Biochemist: This site on a glutaredoxin family protein from Verrucomicrobiota mixes lysines, small polar residues and exposed nonpolar rings. How does an antibody Fv satisfy the charges and hydrogen bonds while covering the greasy parts?

The target is: MKPSRPIFYTKTGCPWCEEARDVLERRGIAYDEKVVTKDPAAFAEMQRISGQTKAPVLDWSGEILADFGAAELEPFLASRV

The starting Fv is: VH: QVQLQESGPGLVAPSQSLSITCTVSGFSLTDAAVNWVRQPPGKGLEWLGMIEINGAADYNSALKSRLSISKDNSKSQVFLKMNSLHTDDTARYYCARDLVDALEYWGQGTTVTVSS VL: DIVLTQSPASLSASVGETVTITCRASGNIYFELAWYQQKQGKSPQLLVYYADNLLDGVPSRFSGSGSGTQYSLKINSLQPDDFGSYYCQHIGIPSTFGGGTKLEIK

A model of the two together, with the target as the first chain:
Amino acid sequence: MKPSRPIFYTKTGCPWCEEARDVLERRGIAYDEKVVTKDPAAFAEMQRISGQTKAPVLDWSGEILADFGAAELEPFLASRV
Amino acid sequence: QVQLQESGPGLVAPSQSLSITCTVSGFSLTDAAVNWVRQPPGKGLEWLGMIEINGAADYNSALKSRLSISKDNSKSQVFLKMNSLHTDDTARYYCARDLVDALEYWGQGTTVTVSS
Amino acid sequence: DIVLTQSPASLSASVGETVTITCRASGNIYFELAWYQQKQGKSPQLLVYYADNLLDGVPSRFSGSGSGTQYSLKINSLQPDDFGSYYCQHIGIPSTFGGGTKLEIK
Repeated sequence: MKPSRPIFYTKTGCPWCEEARDVLERRGIAYDEKVVTKDPAAFAEMQRISGQTKAPVLDWSGEILADFGAAELEPFLASRV
Repeated sequence: QVQLQESGPGLVAPSQSLSITCTVSGFSLTDAAVNWVRQPPGKGLEWLGMIEINGAADYNSALKSRLSISKDNSKSQVFLKMNSLHTDDTARYYCARDLVDALEYWGQGTTVTVSS
Repeated sequence: DIVLTQSPASLSASVGETVTITCRASGNIYFELAWYQQKQGKSPQLLVYYADNLLDGVPSRFSGSGSGTQYSLKINSLQPDDFGSYYCQHIGIPSTFGGGTKLEIK
């Protein structure tokens, strides 16, 4: 099973985003990051796929994780990598 | 063109409930969050709450027990309800569309006076 | 909940001057700050979002800055159209506004 390159939506200075980034990098997961604070189109995209204005949001090949921290992210990744 | 328009009762008696409708056009409520803000005469802005595209709502902590925000996507309407009104609730009430955590588009506001 | 302390509460300045309005948060708000202008009798208008992002169409003489608990709006070379009230907002949840700054022509 080969993981697709996930898209990681973040806000500038967001502590939850930093925690999530640390998890992704510690597990060696390559990802593309969209910082929505400078990009209204990326913000609209994040909002559309997650249903909310809150970051972080992770798009794992169409599977959306939203409203999460490290506690939710770790088991999410363990079952997919 | 993005537009928001508030419609409310004008005058309401103390202890009663306030209901205000925000009607939107130029965008879908499935594409953007909507916020409520009020401004007492001659005073500053006070955030009341917001509703996400998925229907989840968040509220001003001091007012949470008296507030309810809901919407009907098919009618392009967002609803604000406030119970147990005081004269201090006299204000202009605005709805506004969220853009990157900020409020880019505002309605004209509707004045609500709470008086006997 | 975050309390925003805006200063000064009122300010008189002449056309052509540079002014700075400040907004101090009761705790770290991680750049989650917006600035609004409100003219008498009108709805607020967004100027800056996420501390330093200028909304398209807002004149470049406006700029936002700051981090942590301290944020500022700077207006270079004031124009007649810039007089009115200014509000900062913590744009996290729950959201709060500062008390406002009235900018008057000297």

Structural biologist: Every structure and effect here comes from a computed model of the interface, with nothing measured. Numbering runs sequentially along each chain. Initially, VH CDR-H2 lies along the target's G51–K54 loop, CDR-H3 reaches target K11, T37, P40 and F43, and VL aromatics cover target T12, G13, P15 and T37.

Biochemist: What does VL I91→T do to the starting design?

Structural biologist: This candidate is predicted to bind more tightly and becomes the incumbent, the best design so far. Neither side chain at this CDR-L3 position keeps contact with the target, so the contacts don't explain the gain. The smaller, polar threonine may act through the antibody's own loops.

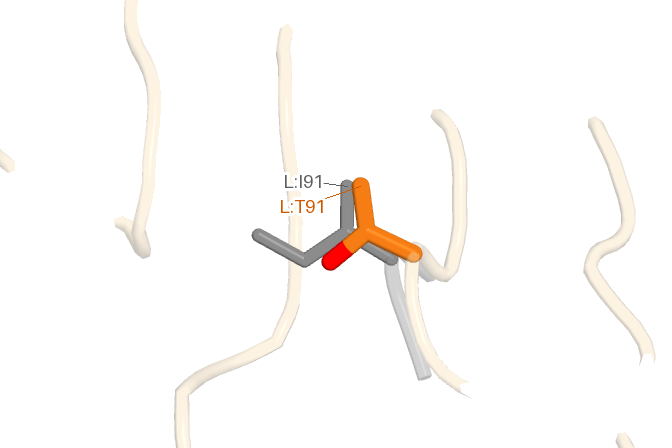
VL I91→T has no target residue near enough to draw; close-ups show the old side chain gray, the new one orange and target residues blue. Dashes in these pictures mark polar contacts in a single prediction; the text goes by what most predictions agree on, which may be fewer bonds.

Biochemist: And VL Y50→R, in CDR-L2?

Structural biologist: It is predicted to bind far more weakly, so tyrosine stays. The tyrosine lies against target T12 and T37 and hydrogen-bonds to the T12 backbone. Arginine bonds to the T37 backbone instead, but brings positive charge close to target K11. Despite some new contacts elsewhere, VH L99 and V100 lose nonpolar ones. Repulsion and lost packing probably both contribute.

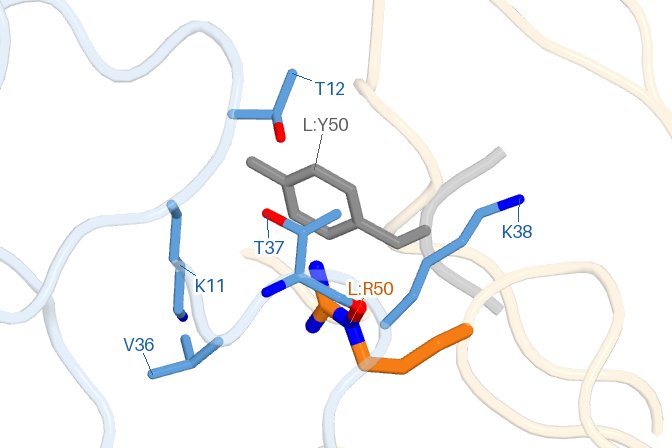
VL Y50→R with target K11, T12, V36, T37 and K38.

Biochemist: What about lengthening an acid, with VH D58→E?

Structural biologist: Predicted binding is about the same, and the incumbent stands. Either acid in this CDR-H2 position forms a salt bridge with target K54, whose flexible side chain can presumably accommodate the extra methylene.

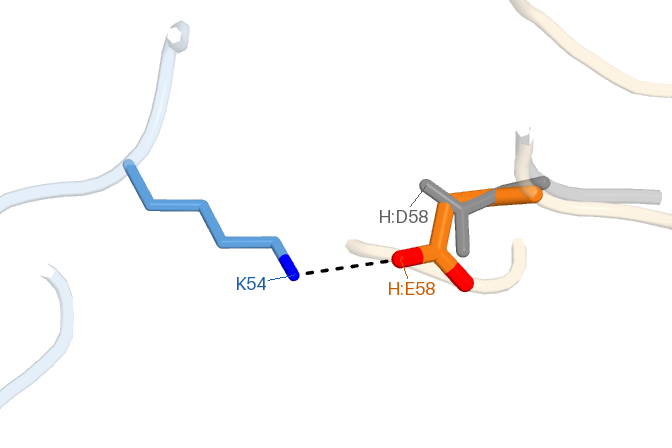
VH D58→E with target K54.

Biochemist: How does VL F31→Y fare?

Structural biologist: It makes no appreciable difference to predicted binding and isn't kept. Both rings rest against target T12 and G13 from CDR-L1, and the added hydroxyl finds no hydrogen-bond partner on the target.

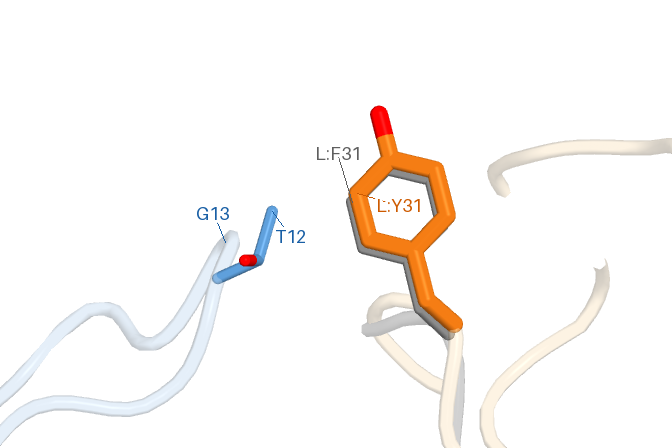
VL F31→Y with target T12 and G13.

Biochemist: Suppose CDR-H3 takes VH V100→W.

Structural biologist: That candidate is predicted to bind more weakly, so valine remains. Valine sits against target T37 and F43. Tryptophan keeps F43, contacts P40 and hydrogen-bonds to its backbone, but gives up T37. Nearby contacts shuffle too, with VH L99 leaving target P40 and VL Y30 leaving target P15. The indole seems too bulky to fit without disturbing its neighbours.

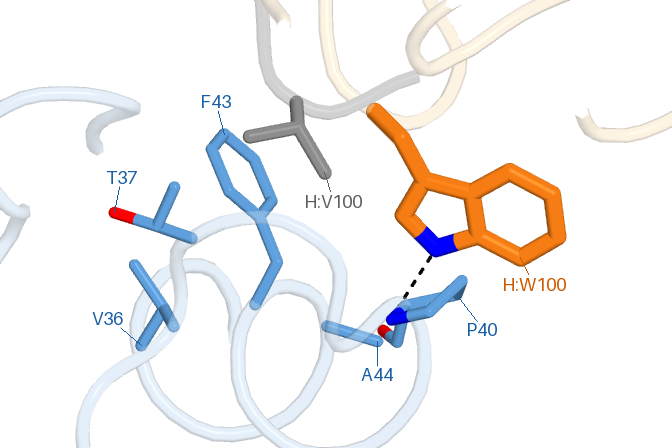
VH V100→W with target V36, T37, P40, F43 and A44.

Biochemist: What happens with VL A51→V?

Structural biologist: The Fv is predicted to bind more tightly, and this replacement joins VL T91 in the incumbent. Neither residue at this CDR-L2 position engages the target consistently. However, VH V100 gains target P40 and VH D101 gains target F43, while VL N53 loses a hydrogen bond to the target's T37 backbone. The extra bulk may subtly reseat the loops.

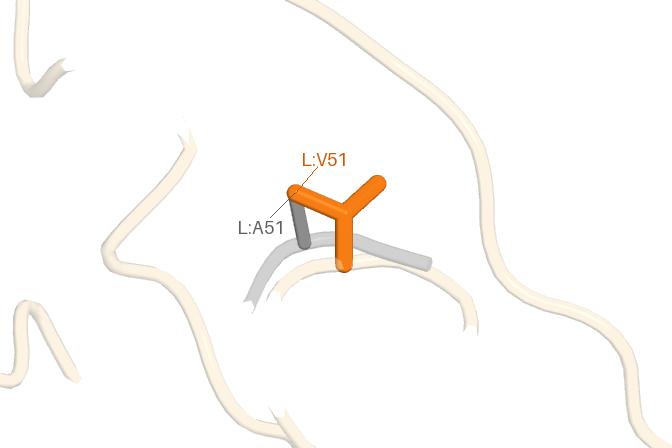
VL A51→V, with no target residue close enough to show.

Biochemist: Over in CDR-H2, what of VH N54→T?

Structural biologist: It is predicted to bind more weakly and is dropped. Asparagine hydrogen-bonds to the backbone of target G51 through both its main chain and side chain, whereas threonine merely touches G51. VH E52 also loses packing and a hydrogen bond with target T53, and VH D58 its salt bridge to target K54. Threonine's β-branch may disfavor the shape this loop needs.

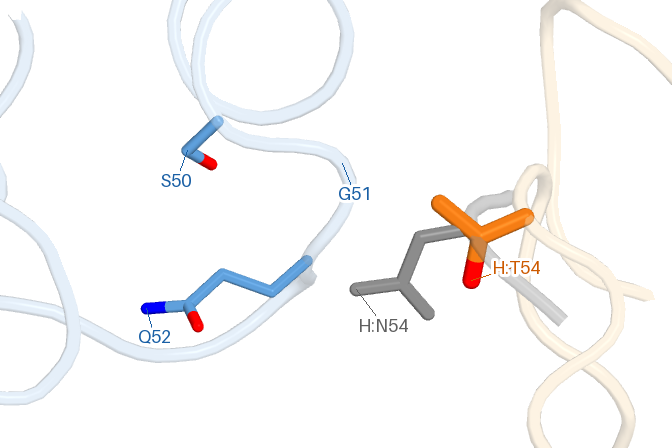
VH N54→T with target S50, G51 and Q52.

Biochemist: And VH L99→Y, in CDR-H3?

Structural biologist: This one is predicted to bind more tightly, making it the new incumbent. Both residues contact target P40, but an aromatic face often sits well against a proline ring, which could explain the gain. The backbone of VH A33 also picks up a hydrogen bond to target Q47.

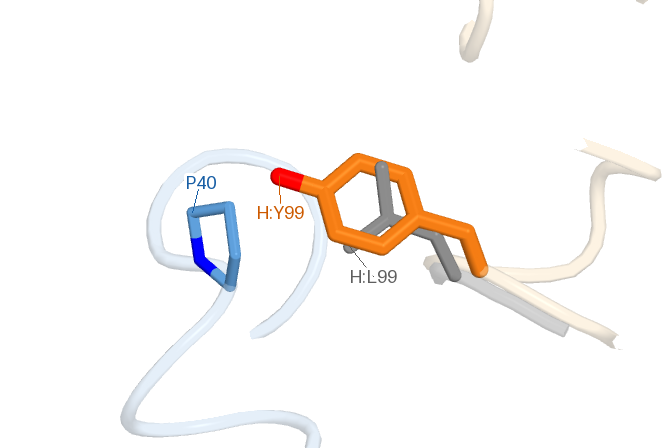
VH L99→Y with target P40.

Biochemist: What does swapping isomers, VH I53→L, do?

Structural biologist: The candidate is predicted to bind more weakly, so isoleucine is retained. Both touch target Q47 and G51 from CDR-H2, and leucine even adds a main-chain hydrogen bond with G51. But Q47 trades its bond to the VH A33 backbone for one to VH D98. Side-chain shape may help position Q47, though the contacts give no clear explanation.

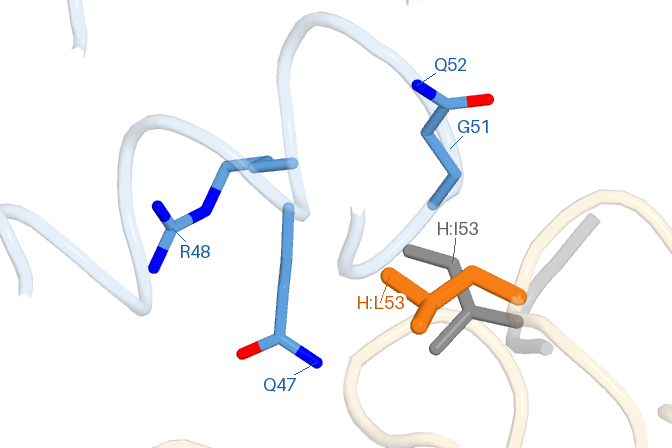
VH I53→L with target Q47, R48, G51 and Q52.

Biochemist: How about VH N54→S?

Structural biologist: Predicted binding is essentially unchanged, and the incumbent keeps asparagine. Serine reproduces its packing and hydrogen bonds with target G51. Since threonine also has a hydroxyl yet loses those bonds, the position appears to favor a small polar residue without a β-branch.

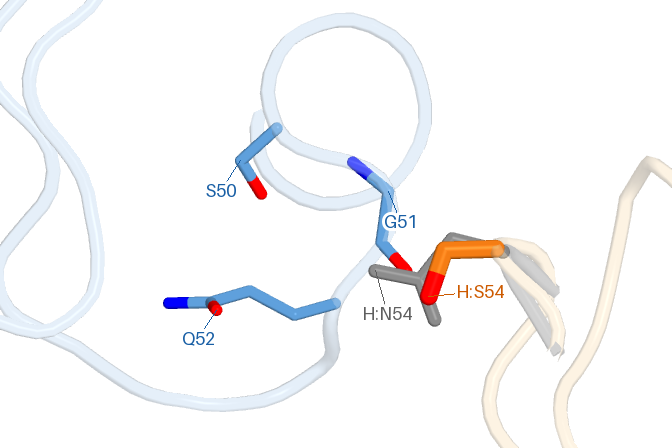
VH N54→S with target S50, G51 and Q52.

Biochemist: What if VH D98→N removes a charge from CDR-H3?

Structural biologist: The Fv is then predicted to bind more weakly, and aspartate stays. It only grazes target F43 and T53, and asparagine grazes just T53. The larger changes lie elsewhere: VH A33 loses target Q47, VH E52 its salt bridge to target K54, and VH V100 target T37. The carboxylate may help organize the loops or complement this lysine-bearing surface.

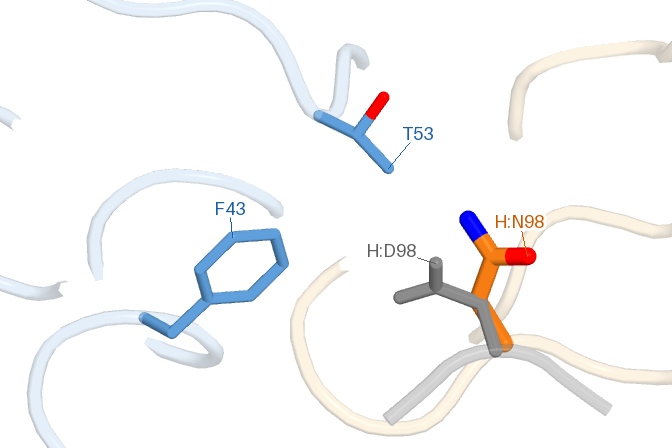
VH D98→N with target F43 and T53.

Biochemist: And adding a charge to CDR-L2, with VL N53→D?

Structural biologist: It is predicted to bind more weakly and isn't carried forward. Asparagine only brushes target T37 and K38, while aspartate settles against K38 and forms a salt bridge. Yet the same VH A33, E52 and V100 contacts disappear as with VH D98→N. Neighbouring VL D52 already pairs with K38, so another acid may add little while pulling the Fv out of position.

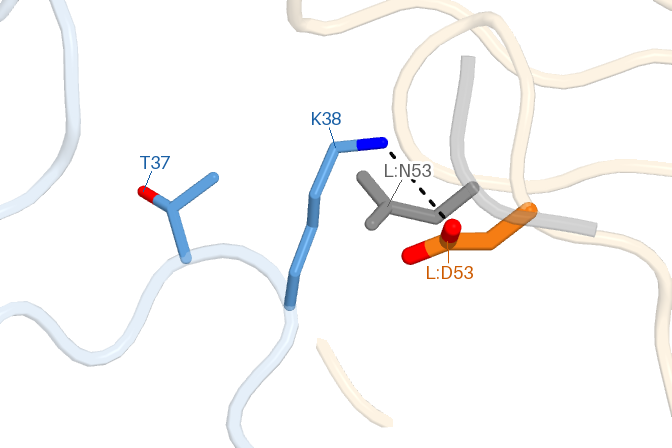
VL N53→D with target T37 and K38.

Biochemist: What comes of VH E52→Y?

Structural biologist: Predicted binding holds about level, so the incumbent is unchanged. This CDR-H2 glutamate hydrogen-bonds to the side chain and backbone of target T53 and pairs with target K54. Tyrosine forfeits those bonds but still covers target Q52 and T53, and the VH D31 backbone gains a bond to target Q47. Ring packing and a smaller cost of shedding water may offset the losses.

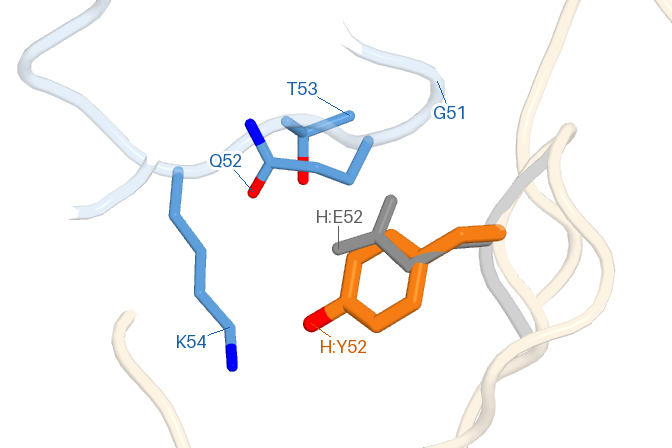
VH E52→Y with target G51, Q52, T53 and K54.

Biochemist: How does the Fv respond to VH V100→A?

Structural biologist: It is predicted to bind more weakly, and valine is kept. In the incumbent, valine nestles among target T37, P40 and F43, whereas alanine scarcely reaches F43. The salt bridge from VH E52 to target K54 also goes. Taken with tryptophan, this suggests a spot sized for a medium nonpolar side chain.

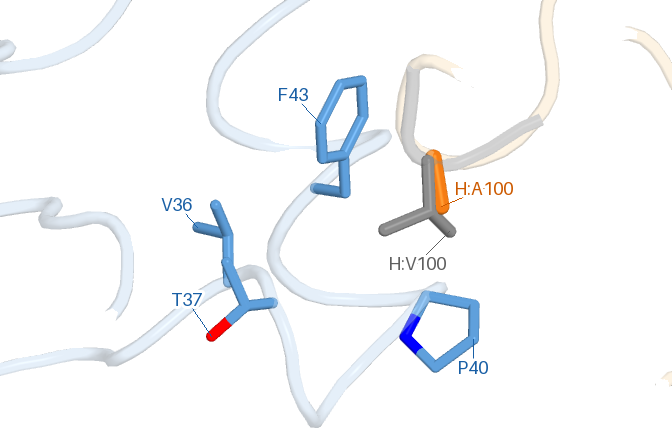
VH V100→A with target V36, T37, P40 and F43.

Biochemist: And VL F31→L?

Structural biologist: There is no real change in predicted binding, so phenylalanine stays. Leucine maintains contact with target T12 but lets go of G13. Apparently an aromatic ring is optional here.

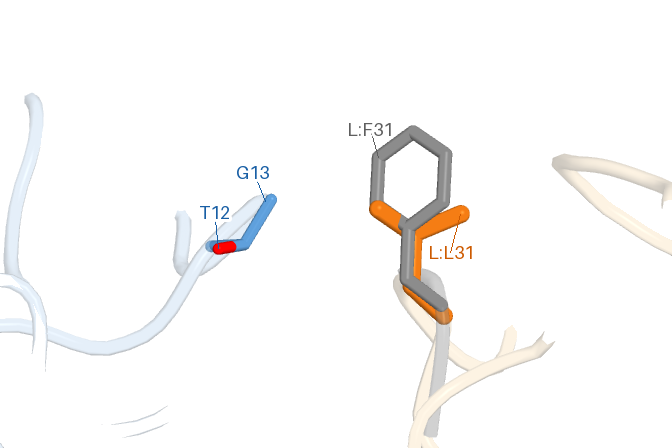
VL F31→L with target T12 and G13.

Biochemist: Which design comes out best overall?

Structural biologist: The one carrying VL I91→T, VL A51→V and VH L99→Y. It is predicted to bind far more tightly than the start, with a confidently modelled interface, although only the tyrosine among those replacements contacts the target consistently.

Its sequence is: VH: QVQLQESGPGLVAPSQSLSITCTVSGFSLTDAAVNWVRQPPGKGLEWLGMIEINGAADYNSALKSRLSISKDNSKSQVFLKMNSLHTDDTARYYCARDYVDALEYWGQGTTVTVSS VL: DIVLTQSPASLSASVGETVTITCRASGNIYFELAWYQQKQGKSPQLLVYYVDNLLDGVPSRFSGSGSGTQYSLKINSLQPDDFGSYYCQHTGIPSTFGGGTKLEIK

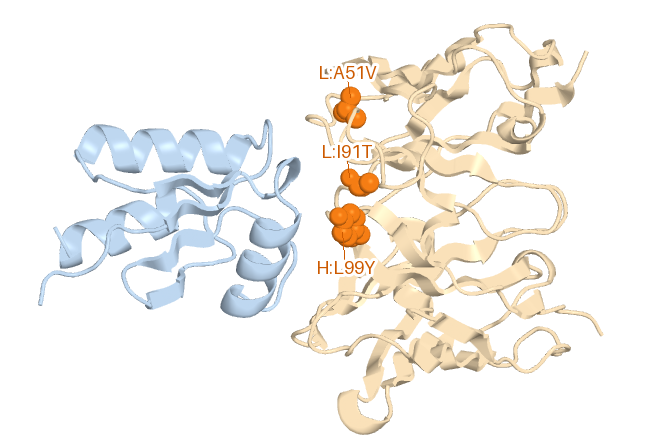
The whole final complex, with the target pale blue, the Fv pale orange and side chains that differ from the start as orange spheres.

Biochemist: So what does this target want from a binder?

Structural biologist: The predictions favor fitted nonpolar contact around target T37, P40 and F43: an aromatic at VH 99, valine at VH 100 and tyrosine at VL 50. Along target Q47 and G51–K54, they favor isoleucine at VH 53, asparagine or serine at VH 54, and the backbone bond from VH A33. Acids meet the target's lysines, with VH D101 at K11, VL D52 at K38 and either acid at VH 58 for K54. VH 52 accepts glutamate or tyrosine, and VL 31 phenylalanine, tyrosine or leucine, beside VL Y30 on target P15. Away from direct contact, VL T91 and V51 are preferred.

The predictions argue against positive charge near target K11, much larger or smaller residues at VH 100, leucine at VH 53, threonine at VH 54 and neutralizing VH D98. They also disfavor an extra acid at VL 53, where a new salt bridge comes with lost contacts elsewhere.